Researcher: The target is a DUF3791 domain-containing protein from Bacillota: MSEQKKKIGFTVACVNEFAQQHNLSIQESFRYLFQFKGIAFIKENYEVEHTLDFGTIVEDLGILCRKNGGVL

The starting nanobody, numbered sequentially, is: QVQLQESGGGLVQAGGSLRLSCTTSGFTSSKALGSWFRQAPGEEREFVGAIYLDDGEKYYADSVKGRFTISRDNAKNTFYLQMNSLKTEDTAVYYCAAGIIRRGSSNRNRYIDYWGQGTQVTVSS

The two are predicted to dock like this:
Amino acid sequence: MSEQKKKIGFTVACVNEFAQQHNLSIQESFRYLFQFKGIAFIKENYEVEHTLDFGTIVEDLGILCRKNGGVL
Amino acid sequence: QVQLQESGGGLVQAGGSLRLSCTTSGFTSSKALGSWFRQAPGEEREFVGAIYLDDGEKYYADSVKGRFTISRDNAKNTFYLQMNSLKTEDTAVYYCAAGIIRRGSSNRNRYIDYWGQGTQVTVSS
Repeated sequence: MSEQKKKIGFTVACVNEFAQQHNLSIQESFRYLFQFKGIAFIKENYEVEHTLDFGTIVEDLGILCRKNGGVL
Repeated sequence: QVQLQESGGGLVQAGGSLRLSCTTSGFTSSKALGSWFRQAPGEEREFVGAIYLDDGEKYYADSVKGRFTISRDNAKNTFYLQMNSLKTEDTAVYYCAAGIIRRGSSNRNRYIDYWGQGTQVTVSS
């Protein structure tokens, strides 16, 4: 499996967890995370983030997105 | 209906200051984030800074931290971008935006954003 496929799989998991924590549909969660640099953050920080529990990951995403104009 | 309008753009010399305003209509300061973005020709839109309209918490891009300040005046339905120590690389079209979370008919949250039309800021050397 390519490194890109591993990162995509992890990205999907993060989008799903973020959706659950914020009571969003998966589509709304992806749109939000993409728009506010959350998807880029996941890809750029894969080596660290995939070792953390999802509660911490979702908190990191929230902080990162707010620093890029996200309201959540 | 929510609308946003930027004002205060113009031509300014490097080292100078400029204050942009974003006036909102049909929108209050409850649970909303007011933000500023900018875009230079041929470049992607760049986040500049944001302020929560209810509690005043603020965030800034690293490129403008210490030089730009965001503020609000909820009585006037307006938030501001004070730009100091301007550099030629600050030249761009500046957009204000507002983001809200609304509960949809399916009992799920929806993120909705509104955008202004943009105002040109040109910083000459």

Modeller: All structures and binding changes here are computed predictions, not measurements.

Researcher: The first round is G99R in the binder's CDR3, where glycine only grazes target V71. What happens?

Modeller: The modelled interaction gets weaker, and the variant has no reliable placement on the target. There may be little room for a side chain here.

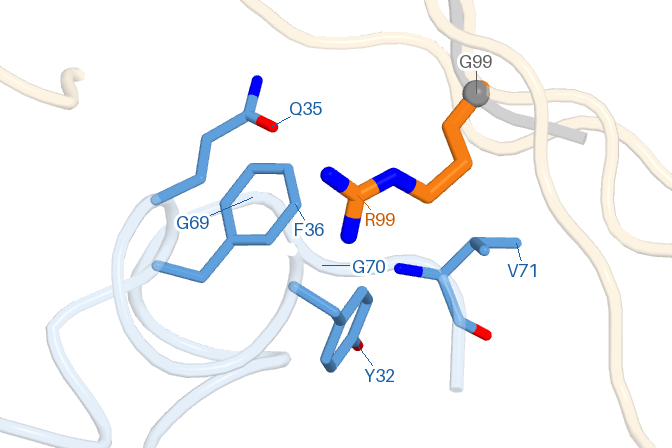
G99R overlaid on the earlier pose, with the old residue gray, the new one orange and target residues, including F36 and V71, blue. Only one of the repeated predictions is pictured each time, with dashes for its possible hydrogen bonds; the text follows the consensus of the predictions, so the two can differ.

Researcher: What about L33F/R103K? In CDR1, L33 rests against target G69, G70 and V71, while R103 in CDR3 brushes target N23.

Modeller: The predicted effect is negative, with no clear binding arrangement. Phenylalanine may crowd the target loop, but neither substitution is tested alone.

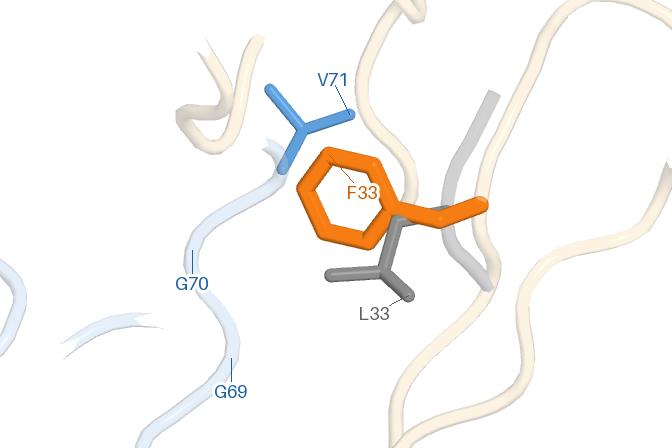
L33F overlaid on the earlier pose, beside target G69, G70 and V71.

Researcher: D113Y replaces a CDR3 aspartate that hydrogen-bonds to target Q35. How does it fare?

Modeller: The modelled interaction gets stronger, so D113Y is kept. Tyrosine lies against target F36 and V71 and hydrogen-bonds to the backbone of G69 and V71. Covering this nonpolar patch probably outweighs the lost bond, although the contacts of binder L33 and Y52 also shift.

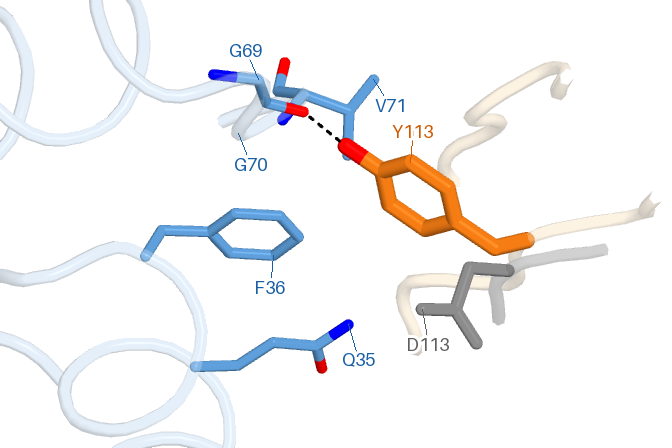
D113Y with target Q35, F36, G69 and V71.

Researcher: And N109H? This CDR3 asparagine hydrogen-bonds to the backbone of target H22, and its own backbone pairs with that of N23.

Modeller: Against the best design so far, the predicted effect is strongly negative. No convincing complex emerges, perhaps because the larger ring cannot reproduce asparagine's bonding geometry.

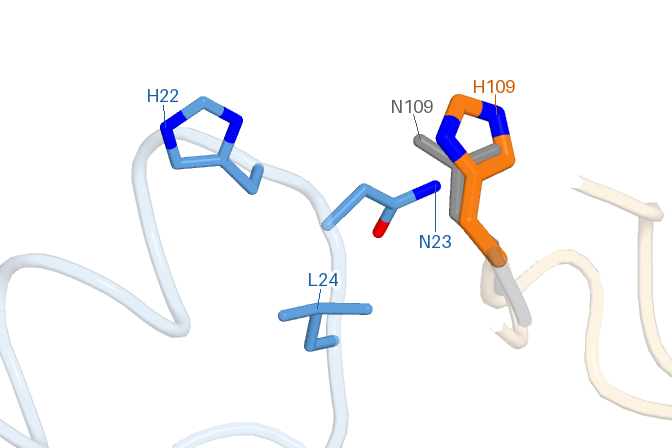
N109H with target H22, N23 and L24.

Researcher: In CDR2, Y52 now leans on target R66 and hydrogen-bonds to it and to the G70 backbone. What does Y52V do?

Modeller: It makes the modelled interaction much weaker and leaves the pose uncertain. Valine has no hydroxyl and is probably too short to span those residues.

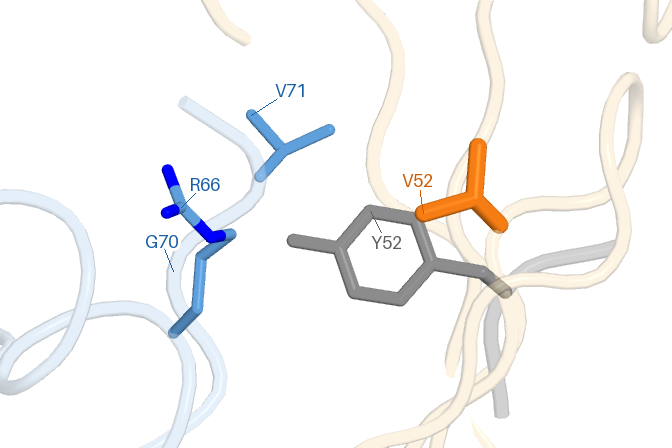
Y52V with target R66, G70 and V71.

Researcher: I101W changes a CDR3 isoleucine that sits against target V71 and L72. What follows?

Modeller: A large negative predicted effect, without a dependable structure. Both side chains are hydrophobic, so tryptophan's bulk or shape is the likely problem.

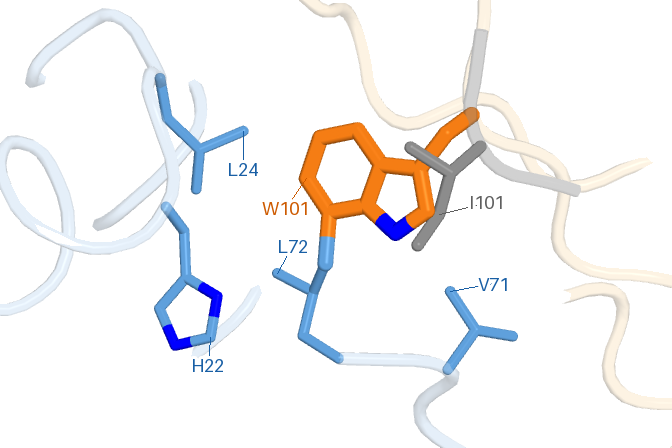
I101W with target H22, L24, V71 and L72.

Researcher: G99S returns to the glycine at the edge of target V71. How does serine do?

Modeller: The modelled interaction gets much weaker, again with no settled pose. Since both small and large replacements lose, CDR3 may need glycine's backbone freedom or its lack of a side chain.

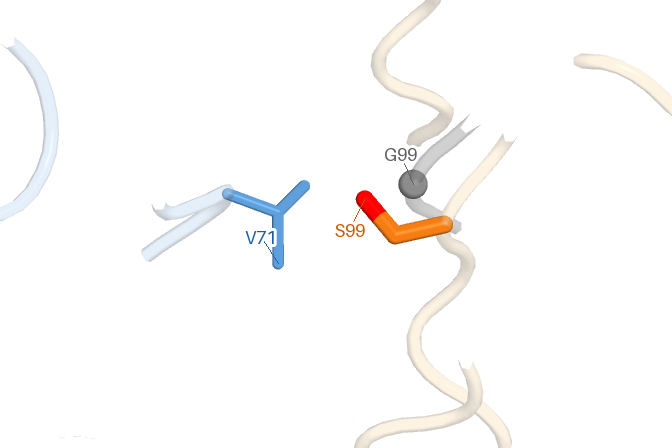
G99S beside target V71.

Researcher: What about Y52S/Y59Q in CDR2? Y52 contacts target R66 and G70, and Y59 lies along R66 and K67.

Modeller: The predicted effect is strongly negative, and the binder cannot be placed reliably. The rings probably offer broad surfaces to those long target side chains, though this round cannot apportion the loss.

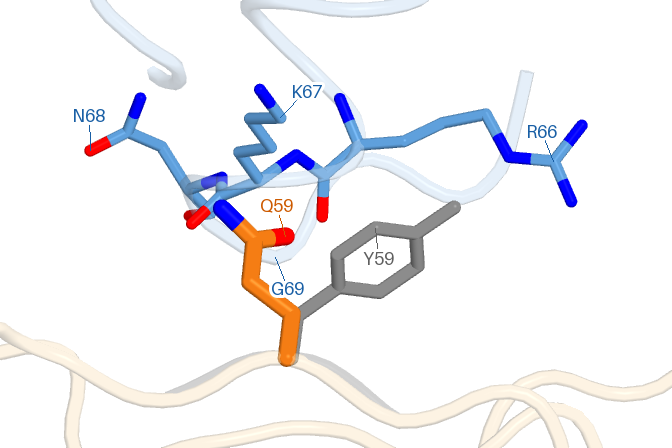
Y59Q overlaid on the earlier pose, near target R66, K67, N68 and G69.

Researcher: Next is N107G/R108G in CDR3. The N107 backbone hydrogen-bonds to target N23, while R108 bonds to the target's L24 backbone and touches S25.

Modeller: The modelled interaction becomes far weaker, with no trustworthy pose. Glycines can still form backbone bonds, so a floppier loop or the missing arginine contacts may be responsible.

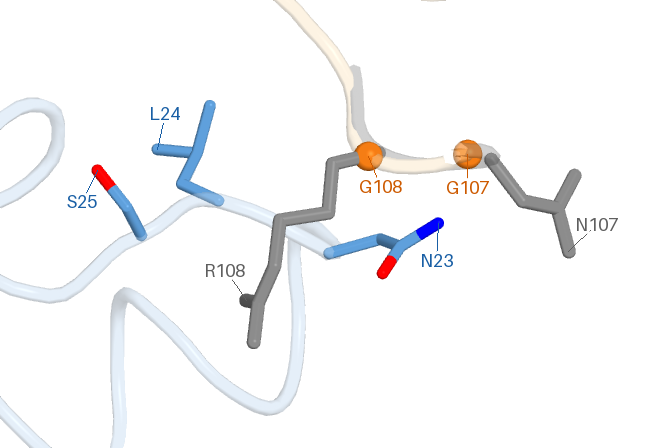
N107G/R108G with target N23, L24 and S25.

Researcher: And Y111L? This CDR3 tyrosine touches target R31 and Y32 and hydrogen-bonds to both.

Modeller: The predicted effect is positive, and Y111L joins D113Y. Leucine nestles among target L24, E28, Y32 and L72, with its backbone hydrogen-bonding to E28, while binder Y52 regains contact with target V71. A branched aliphatic side chain seems to fit this largely nonpolar site better than a ring.

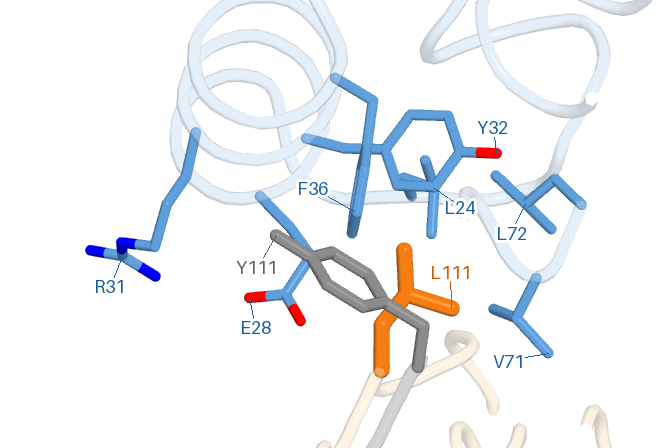
Y111L with target L24, E28, R31, Y32 and L72.

Researcher: Binder Y52 now rests on target R66 and V71 and bonds to the backbone of G70 and V71. What happens with Y52Q?

Modeller: The modelled interaction gets weaker. Glutamine only skims R66 and V71, suggesting that a polar tip cannot replace the ring's packing.

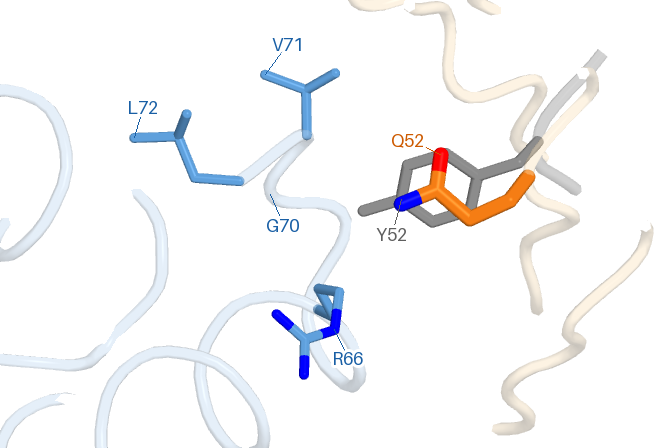
Y52Q with target R66, G70, V71 and L72.

Researcher: How about L33S/I100A? Binder L33 sits against target G69 and V71, and I100 in CDR3 just reaches V71.

Modeller: The modelled interaction gets stronger, and both are carried forward. The new residues make only light contact, but binder Y52 gains a bond to the target's R66 backbone and packing against G70, and binder D54 forms a salt bridge with R66. Trimming one or both side chains may let CDR2 settle closer.

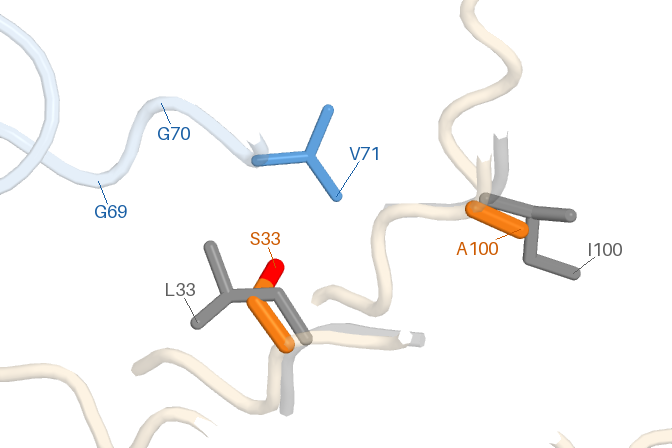
L33S/I100A with target G69, G70 and V71.

Researcher: Y52D/D54K changes the tyrosine against target R66, G70 and V71, and the aspartate paired with R66. What is the result?

Modeller: The predicted effect is negative. Neither new residue holds a steady contact, and binder D55 also loses its salt bridge to R66. Removing the ring and putting a positive charge near arginine could both contribute.

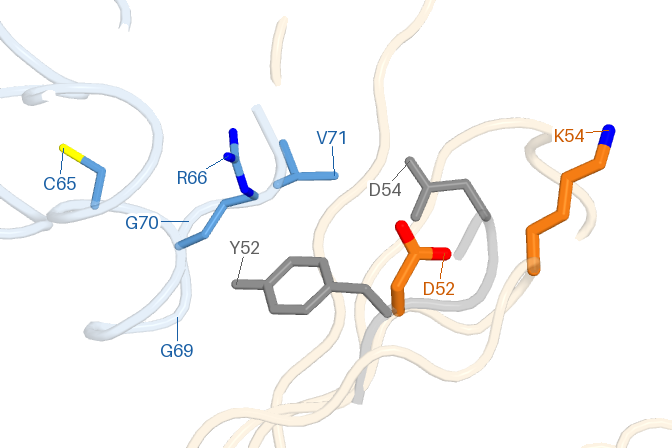
Y52D/D54K with target R66, G70 and V71.

Researcher: What about K31I in CDR1, where lysine has only marginal contact with target V71?

Modeller: The modelled interaction gets much stronger, so K31I stays. Isoleucine makes no consistent contact with the target, and the contacts do not explain the gain.

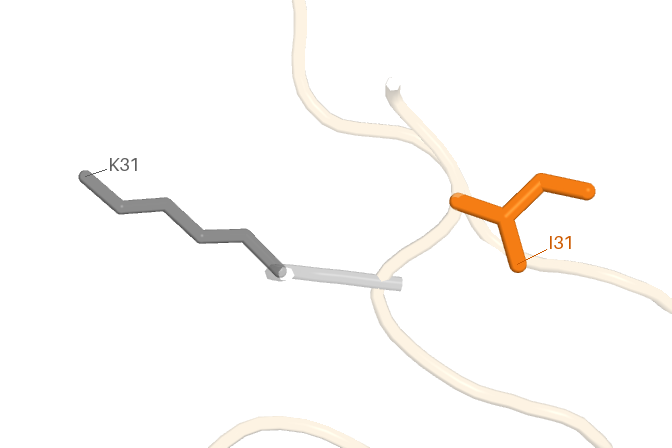
K31I with the old binder overlaid on the new pose and no target residue close enough to draw.

Researcher: L111F replaces the leucine surrounded by target L24, E28, Y32, V71 and L72. How does it compare with the best design so far?

Modeller: Its predicted effect is negative. Phenylalanine lies against target R31 and Y32, much as tyrosine did, and binder Y113 gains a bond to the target's G69 backbone. Both rings appear unable to enter the recess that leucine fills.

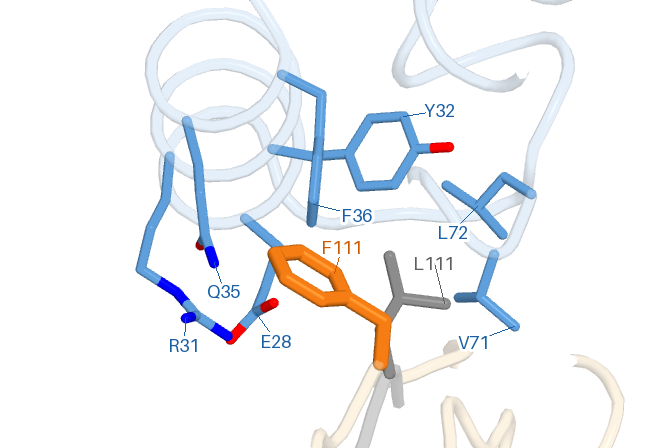
L111F with target E28, R31, Y32, V71 and L72.

Researcher: And Y59E/I101M? Y59 lines target R66 and K67, and I101 meets target V71.

Modeller: The modelled interaction is far weaker, with no credible pose. Although glutamate complements those positive charges, losing the ring, isoleucine's compact shape or both may cost more.

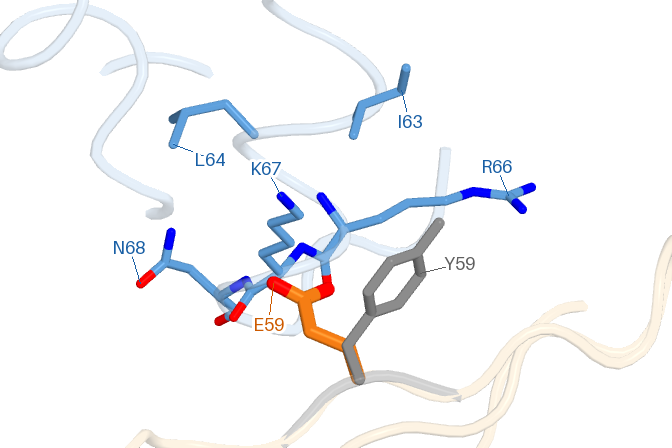
Y59E overlaid on the earlier pose, near target R66, K67 and N68.

Researcher: Y52F/Y59H alters both CDR2 tyrosines. Y52 contacts target R66, G70 and V71, bonding to the backbone of the first two, and Y59 touches R66 and K67. What happens?

Modeller: The predicted effect is negative. Both new rings keep their packing partners, but F52 cannot make those hydrogen bonds, and binder L111 loses contact with target V71. The missing hydroxyl is a plausible cause, though histidine may contribute.

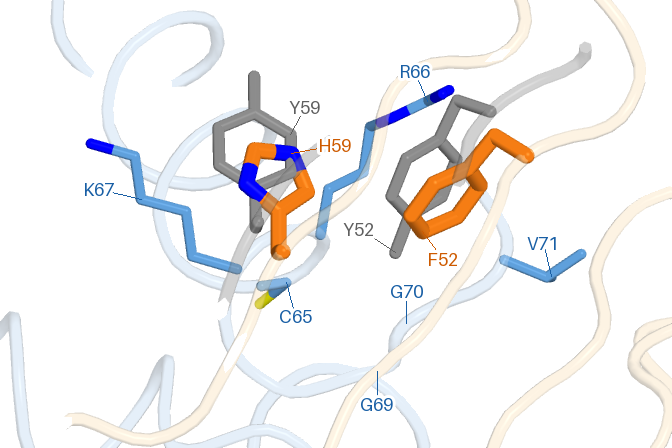
Y52F/Y59H with target R66, K67, G70 and V71.

Researcher: Which design comes out best overall?

Modeller: The one carrying K31I/L33S/I100A/Y111L/D113Y, with a confidently predicted interface and a much stronger modelled interaction than the start: QVQLQESGGGLVQAGGSLRLSCTTSGFTSSIASGSWFRQAPGEEREFVGAIYLDDGEKYYADSVKGRFTISRDNAKNTFYLQMNSLKTEDTAVYYCAAGAIRRGSSNRNRLIYYWGQGTQVTVSS

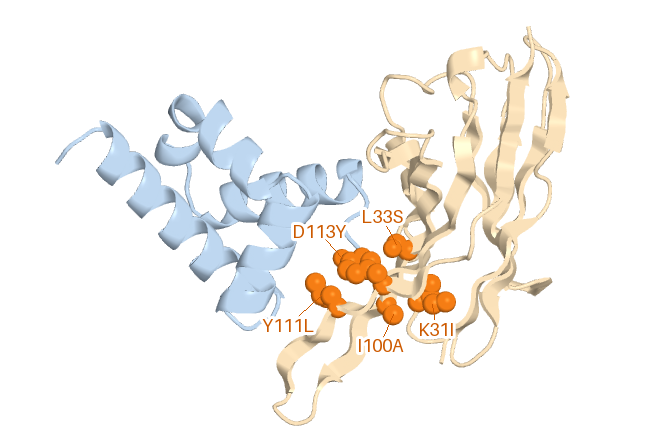
The final complex, with the target pale blue, the binder pale orange and the side chains that differ from the start as orange spheres.

Researcher: What does this target want from a binder?

Modeller: The predictions favor well-fitted nonpolar side chains around target V71: isoleucine at binder position 101, leucine at 111 reaching target L24, Y32 and L72, and tyrosine at 113 covering target F36. Around target R66 and K67, they favor tyrosines at 52 and 59, with binder D54 and D55 supplying salt bridges. Framework F47 also packs nearby but is untested. Binder residues 107 to 109 hold target H22 to S25, largely through bonds involving backbone atoms, with asparagine preferred over histidine at 109.

They also favor isoleucine at binder position 31, for unclear reasons, and the small pair S33 and A100. They argue against replacing binder G99 or Y52, placing aromatic rings at 101 or 111, and putting glycines at both 107 and 108.